The target is a helix-turn-helix protein from Eubacteriales.

Target sequence: MDYLTRVRNLRNDSGYSQEYVGNVLHVSQRTYADYELGNIKFPLDAMIRLAKLYNVDMNYICGITEVRCEYPCNNACRVSK

Starting minibinder, the first baseline: SLNPIEAIILALDIFVKYEEGPEKASERELRIAARIYKRYAESILLAIKVPGFEEEFKEFEEVLLSIINQ

Folding the sequences together gives this model.
Amino acid sequence: MDYLTRVRNLRNDSGYSQEYVGNVLHVSQRTYADYELGNIKFPLDAMIRLAKLYNVDMNYICGITEVRCEYPCNNACRVSK
Amino acid sequence: SLNPIEAIILALDIFVKYEEGPEKASERELRIAARIYKRYAESILLAIKVPGFEEEFKEFEEVLLSIINQ
Repeated sequence: MDYLTRVRNLRNDSGYSQEYVGNVLHVSQRTYADYELGNIKFPLDAMIRLAKLYNVDMNYICGITEVRCEYPCNNACRVSK
Repeated sequence: SLNPIEAIILALDIFVKYEEGPEKASERELRIAARIYKRYAESILLAIKVPGFEEEFKEFEEVLLSIINQ
């Protein structure tokens, strides 16, 4: 799964608006929408902040693995869609 | 000790500081990142490659490898 699709799915599953996540990243809603569409490259610090926001590992948010482990990983790692 | 998820995030946080200015990453932080990189290099490199930060990571990786190889 490409990482832009993963990021969009995480936001939708969490019930967050683009405006809300933009505020977390200290950018406008328009800028965040452009990140999510791939019109502007996500900065790495923004990707790290998203991993912390959604409580997932970096390999999951990057779409490298389908195994979702929460941070900190205490009990459960599970495959997520 | 940190679990792998926390460790990789910490190493990437140190990388971001290094990119803002090499002086912003302390010697201790660089040694921590080097230990993490030694153990989790493949996962870190994938997390760098997929969003497209390979070129920016090259200098930092050289610093970490220098520490590892001492």

Every structure and binding outcome described here is a computational prediction, not a measurement.

Would you keep the binder's Val16→Arg mutant or drop it? Drop it; predicted binding suffers. Val16, on helix 1, rests against the target's Leu44 and Asp45, and with arginine there is no reliable model of the complex. Arginine could in principle pair with that aspartate, but its long, charged side chain probably fits poorly beside the leucine.

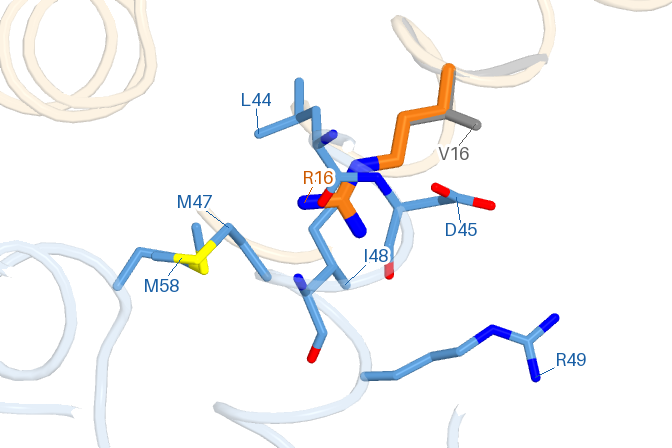
Val16→Arg is laid onto the baseline pose, with the old side chain gray, the new one orange, and target residues including Leu44 and Asp45 blue. These views use one predicted model apiece and draw its polar contacts as dashes; the text goes by what most predictions agree on, which may be fewer bonds.

Does Asn3→His help or hurt? It hurts predicted binding. Asn3, in the binder's opening loop, only grazes the target's Pro72 and Cys73, yet the histidine mutant cannot be placed with confidence. Such faint contacts do not explain the loss.

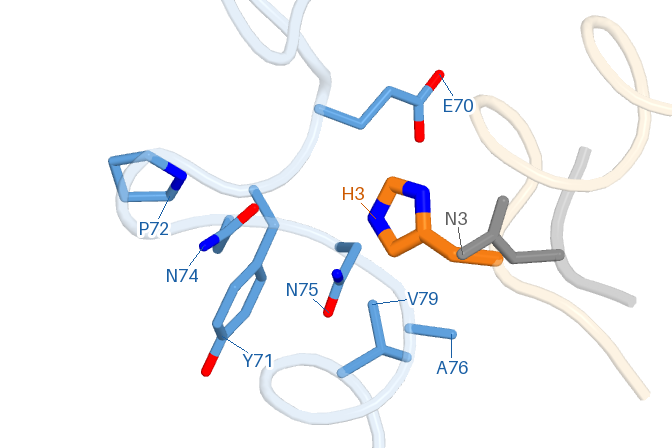
Asn3→His is shown near target Tyr71, Pro72 and Asn74.

Does Ser43→Gln damage binding to the target? It doesn't; computed binding holds steady. Both side chains brush the target's Asn59 from helix 2, so the longer polar group seems to add nothing. The baseline keeps serine.

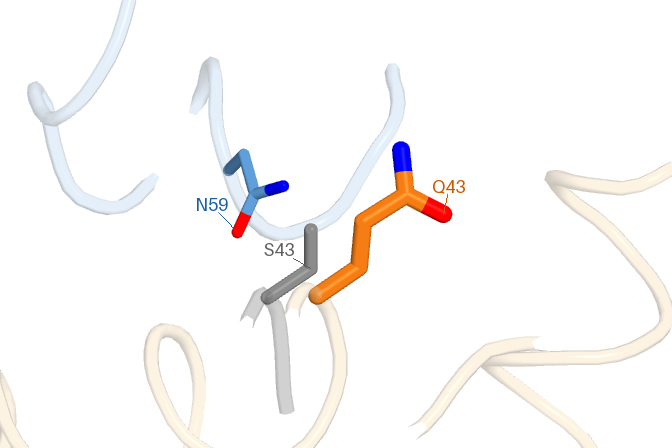
Ser43→Gln is shown beside target Asn59.

Is Pro51→Leu predicted to strengthen or weaken binding? It is predicted to strengthen it greatly, and this mutant becomes the baseline. Pro51, at the end of helix 2, lies against the target's Tyr3 and Cys62. Leucine keeps both partners and also reaches target Met47. It probably fills this hydrophobic patch more fully, and it may suit the helix better, since proline lacks a backbone hydrogen-bond donor.

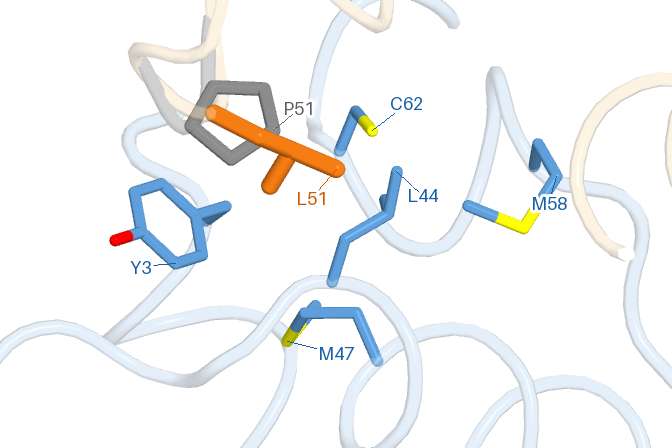
Pro51→Leu is shown among target Tyr3, Met47 and Cys62.

Could Leu12→Phe together with Phe53→Leu boost affinity? No, predicted binding falls sharply. Leu12 on helix 1 contacts the target's Ile48 and Met58, while Phe53 on helix 3 covers target Lys41, Pro43 and Leu44. The double mutant has no dependable bound arrangement. Crowding at the first site and lost surface at the second are both plausible, but their effects cannot be separated.

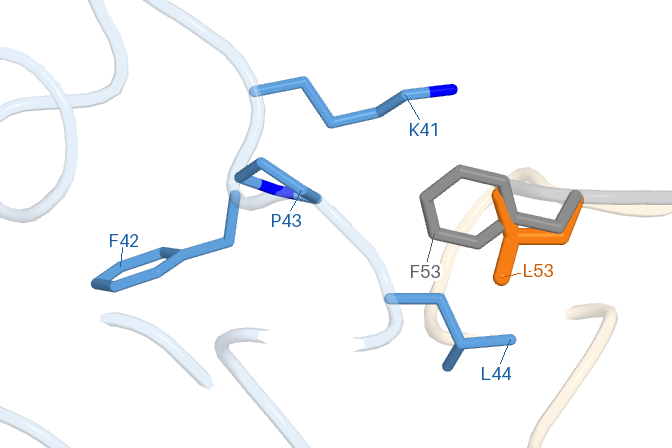
Phe53→Leu is laid onto the baseline pose beside target Lys41, Phe42, Pro43 and Leu44.

How does Phe15→Arg with Ala47→Leu look for binding? Very poor; modelled binding deteriorates badly. Phe15 on helix 1 leans on the target's Leu44, and Ala47 on helix 2 just reaches target Cys62 and Ile64. With both replaced, the binder's placement becomes uncertain. A charge beside the target's leucine may be costly, though neither mutation is isolated here.

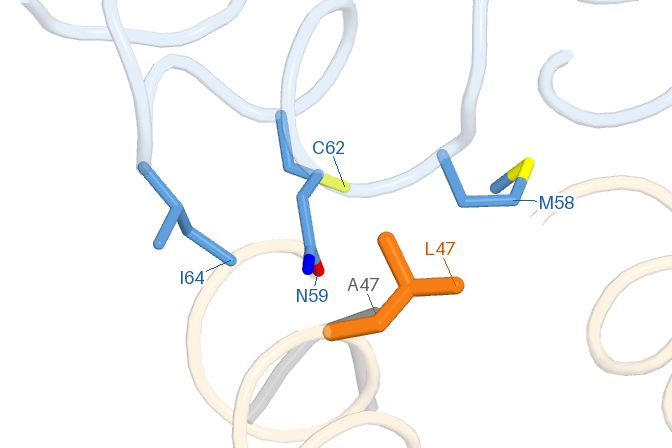
Ala47→Leu is laid onto the baseline pose near target Met58, Asn59, Cys62 and Ile64.

Would you keep Ile5→Ala or drop it? Keep it; predicted binding improves, and alanine joins Leu51 in the baseline. Ile5, early in helix 1, touches the target's Asp57 and Cys69, whereas alanine touches target Asp57 and Tyr71. The smaller side chain may let the helix settle more comfortably against these loop residues.

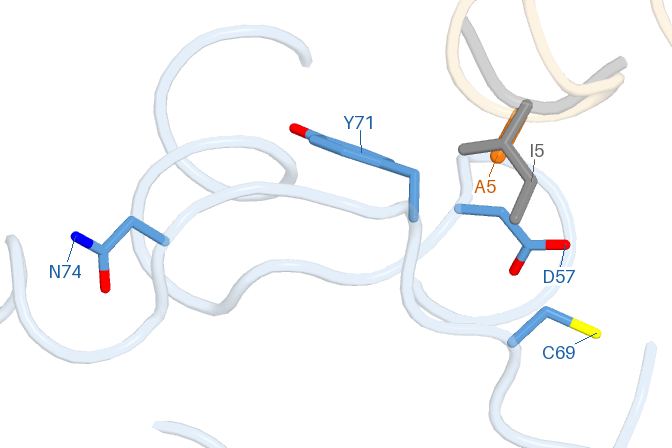
Ile5→Ala is shown with target Asp57, Cys69 and Tyr71.

Does Leu51→Tyr help or hurt? It hurts predicted binding severely. Leucine nestles among the target's Tyr3, Met47 and Cys62, while the tyrosine mutant yields no convincing complex. A rigid ring tipped with a hydroxyl is probably too large for this site, and perhaps too polar.

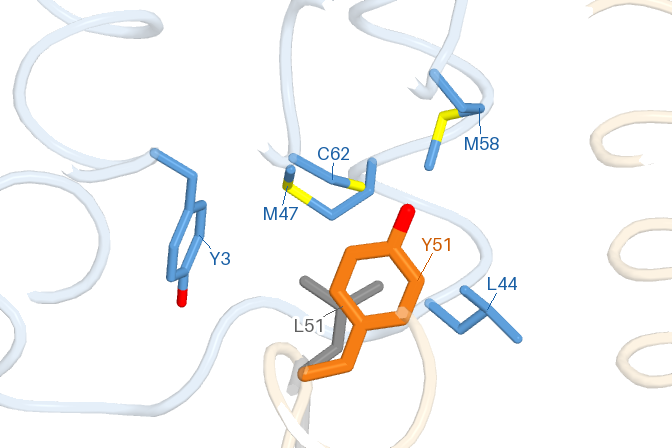
Leu51→Tyr is shown among target Tyr3, Met47 and Cys62.

Assess whether Ile9→Met with Val16→Leu damages binding. It does; computed binding suffers. Both positions lie on helix 1. Methionine keeps isoleucine's contact with target Met58 but trades target Tyr71 for Lys52, and leucine adds target Ile48 to valine's partners, Leu44 and Asp45. Elsewhere, binder Glu6 leaves target Tyr71, binder Leu12 leaves target Ile48, and a hydrogen bond that the baseline now makes between its Ser43 and target Asn59 disappears. The longer side chains may gain their contacts at the expense of the wider fit.

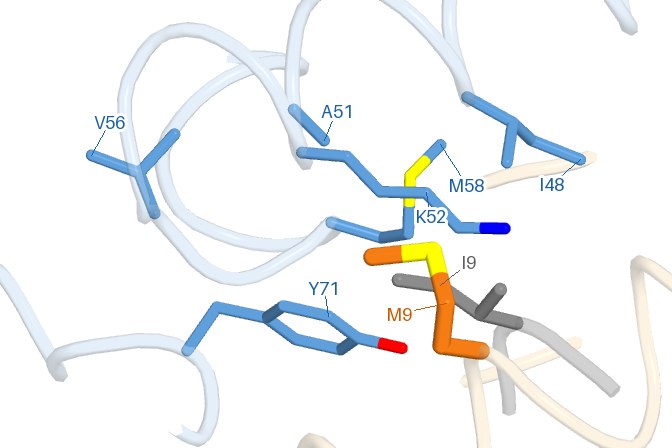
Ile9→Met is shown near target Lys52, Met58 and Tyr71.

Is Asn3→Ile predicted to strengthen or weaken binding? Neither; predicted binding stays about the same. In the current baseline Asn3 lies against the target's Tyr71, and isoleucine meets target Pro72 and Cys73 instead. This looks like an even exchange of loop contacts, and asparagine stays.

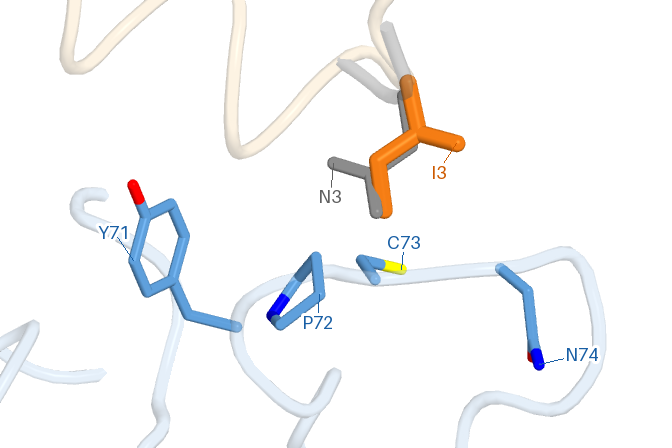
Asn3→Ile is shown beside target Tyr71, Pro72 and Cys73.

Could Val50→Trp boost the binder's affinity? No, it is expected to reduce it steeply. Val50 on helix 2 fits between the target's Tyr3, Cys62 and Ile64, of which tryptophan retains only Ile64. Binder Ile8 also loses touch with target Met58, and binder Ser43 loses its hydrogen bond. The bulky indole apparently cannot occupy the niche that holds valine.

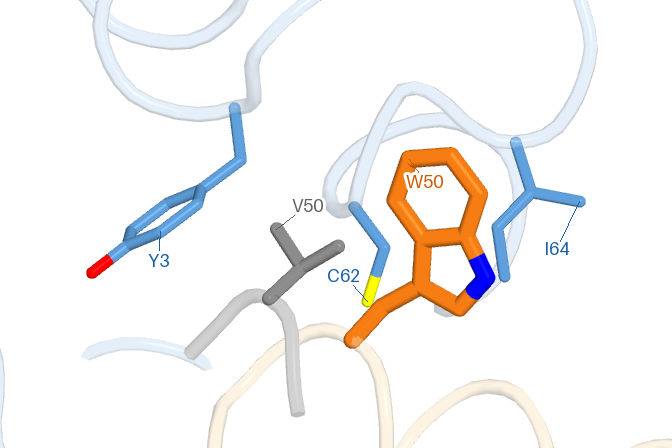
Val50→Trp is shown with target Tyr3, Cys62 and Ile64.

How does Leu51→Val look for binding? Poor; predicted binding declines. Valine still meets the target's Tyr3 and Met47 but no longer reaches its Cys62, and the hydrogen bond from binder Ser43 is lost. Being hydrophobic seems insufficient here: valine is shorter than leucine, and its branch next to the backbone is less suited to a helix.

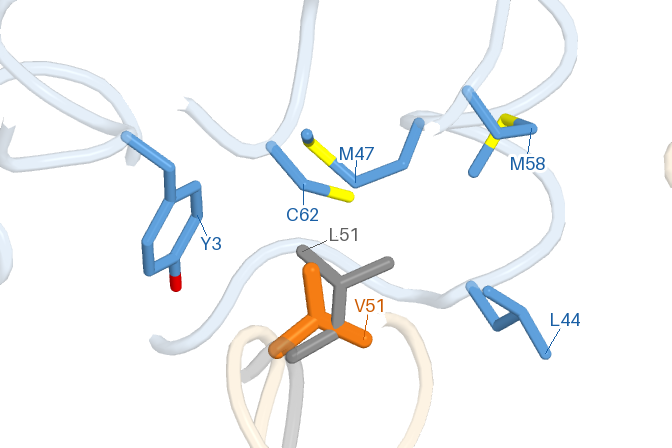
Leu51→Val is shown among target Tyr3, Met47 and Cys62.

Would you keep Leu46→Tyr or drop it? Drop it; modelled binding weakens. Either side chain contacts the target's Ile64 from helix 2, but with tyrosine the nearby binder Ser43 no longer bonds to target Asn59. The larger ring finds no new partner and may nudge the helix out of position.

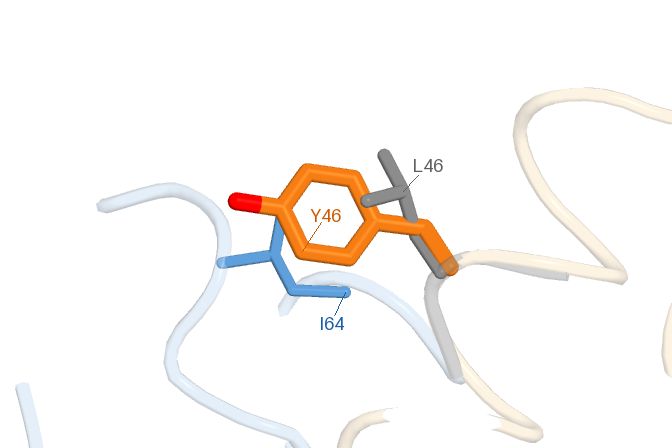
Leu46→Tyr is shown beside target Ile64.

Does Asp13→Glu help or hurt? Neither, according to the prediction. Asp13 on helix 1 forms a salt bridge with the target's Lys52. Glutamate preserves it and, being longer, also touches target Ile48. The shared negative charge may matter more than the added reach, and the baseline is unchanged.

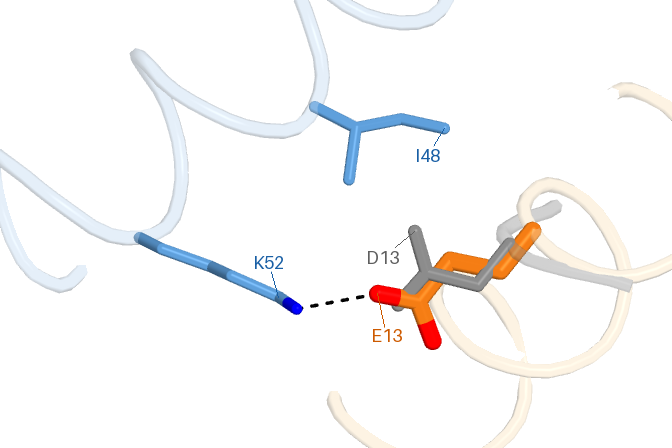
Asp13→Glu is shown with target Ile48 and Lys52.

Assess whether Phe53→Gln damages binding. It does; predicted binding drops. The phenyl ring spans the target's Lys41, Pro43 and Leu44, whereas glutamine holds on to Leu44 alone. A flexible polar side chain is probably a poor substitute for a flat, nonpolar face against this stretch of the target.

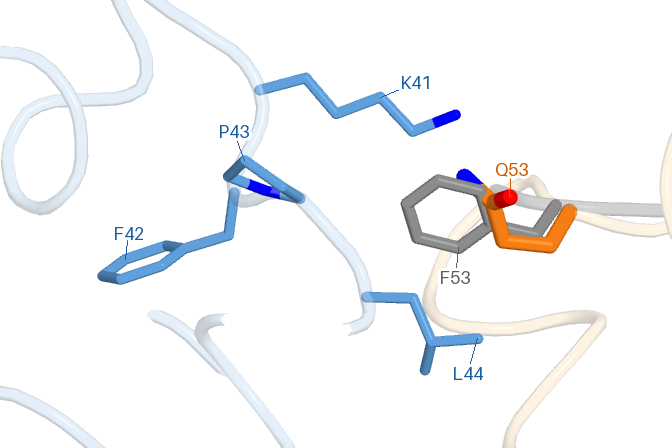
Phe53→Gln is shown beside target Lys41, Pro43 and Leu44.

Is Phe15→Asn predicted to strengthen or weaken binding? It is predicted to weaken it greatly. Phenylalanine lies against the target's Leu44, and with asparagine no trustworthy bound structure emerges. The result suggests that this leucine needs hydrophobic cover, which also fits the earlier double mutant containing Phe15→Arg.

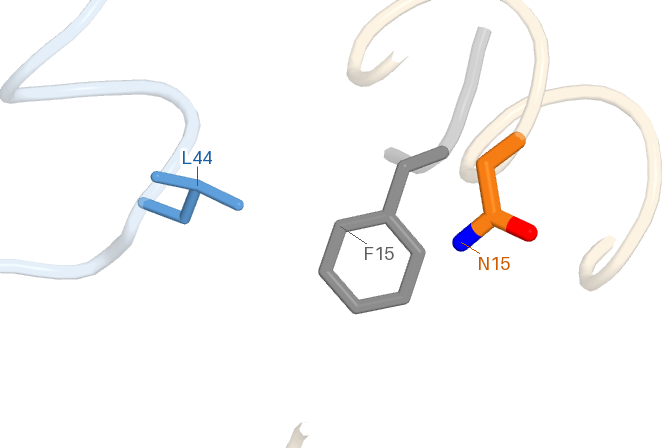
Phe15→Asn is laid onto the baseline pose beside target Leu44.

Could Glu6→Asp with Phe53→Trp boost affinity? No, computed binding is much worse. Glu6 on helix 1 contacts the target's Tyr71, but the shorter aspartate finds no lasting partner. Tryptophan gives up target Lys41, keeps Pro43 and Leu44, hydrogen-bonds to the backbone of target Phe42, and extends to target Met47, Met58 and Cys62. Meanwhile the binder shifts and its Ser43 loses its hydrogen bond. The new contacts may reflect a displaced binder, although either mutation could be responsible for the decline.

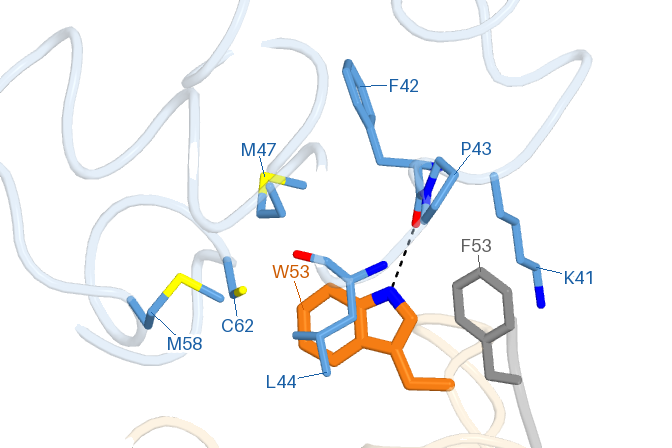
Phe53→Trp is shown with target Phe42, Pro43, Leu44, Met47, Met58 and Cys62.

How does Leu51→Phe look for binding? Very poor; predicted binding deteriorates markedly. Phenylalanine retains the target's Tyr3, Met47 and Cys62 and adds its Leu44 and Met58. Binder Asp13 gains contact with target Ile48, while binder Ser43 loses its bond to target Asn59. Because phenylalanine fares badly even without tyrosine's hydroxyl, the size and shape of the ring are the likelier problem for both.

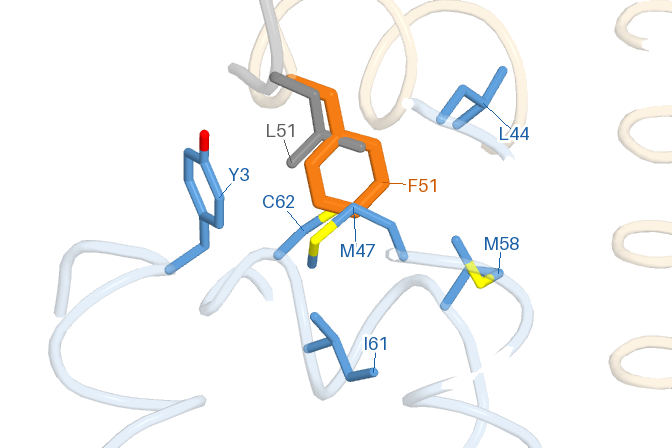
Leu51→Phe is shown among target Tyr3, Leu44, Met47, Met58 and Cys62.

Would you keep or drop the mutant combining Asp13→Glu and Ala47→Ile? Keep it; predicted binding improves, and both mutations enter the baseline. Glutamate again holds the salt bridge to target Lys52 and adds target Ile48. Where alanine only skims the target's Asn59, Cys62 and Ile64, isoleucine sits against its Met58. Binder Ile8 and Leu12 give up contacts with target Met58 and Ile48, respectively. Since Asp13→Glu alone makes little difference, the gain probably comes from the hydrophobic bulk of binder Ile47, by itself or in concert with the glutamate.

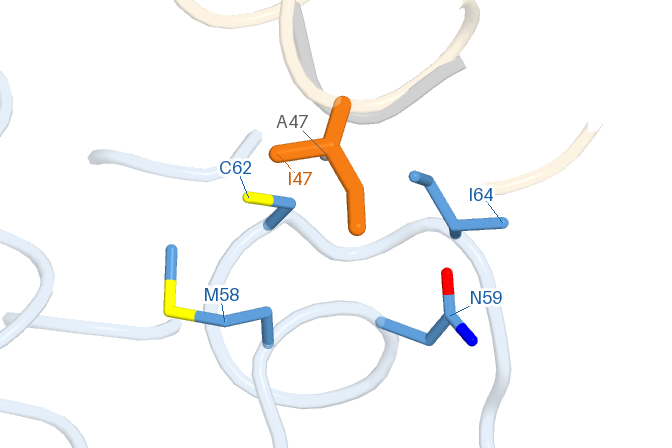
Ala47→Ile is shown near target Met58, Asn59, Cys62 and Ile64.

This mutant is the best design overall. It carries Ile5→Ala, Asp13→Glu, Ala47→Ile and Pro51→Leu, has a confidently modelled interface, and is predicted to bind far better than the starting design.

Final sequence: SLNPAEAIILALEIFVKYEEGPEKASERELRIAARIYKRYAESILLIIKVLGFEEEFKEFEEVLLSIINQ

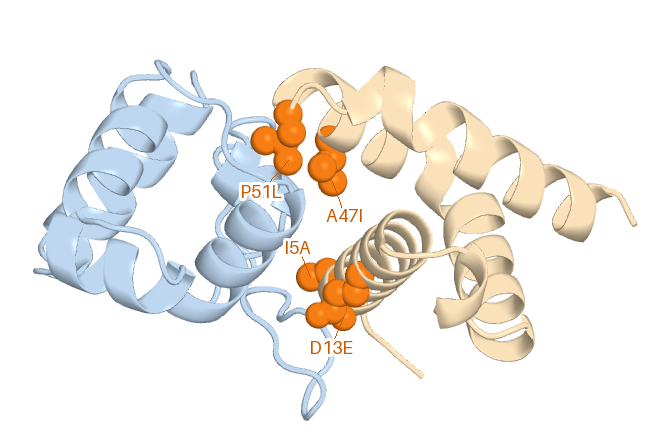
The whole final complex is shown with the target pale blue, the binder pale orange, and the side chains that differ from the start as orange spheres.

The predictions favor a binder that covers this target's hydrophobic surface with closely sized side chains. On helix 2, they prefer leucine at position 51 against target Tyr3, Met47 and Cys62, where proline and valine reach less and aromatic rings fare much worse. Beside it they favor a compact valine at 50, leucine at 46 against target Ile64, and probably isoleucine at 47 against target Met58. Rings are favored at binder positions 15 and 53, where phenylalanines flank target Leu44.

Around this core, the predictions favor a small alanine at binder position 5 and accept either aspartate or glutamate at 13 opposite target Lys52. The best model also retains the binder's nonpolar Ile9, Leu12 and Val16, its Glu6 against target Tyr71 and Pro72, and a backbone hydrogen bond from its Gly52 to target Lys41. The bond from binder Ser43 to target Asn59 vanishes in many poorer mutants, though it may be a sign of good seating more than a cause.

The changes to avoid, on these predictions, are polar or charged replacements at binder positions 15, 16 and 53, aromatic bulk at 46, 50 and 51, and histidine at 3. A side chain that touches more of the target can still lower predicted affinity, so each new contact is best weighed against what the rest of the interface loses.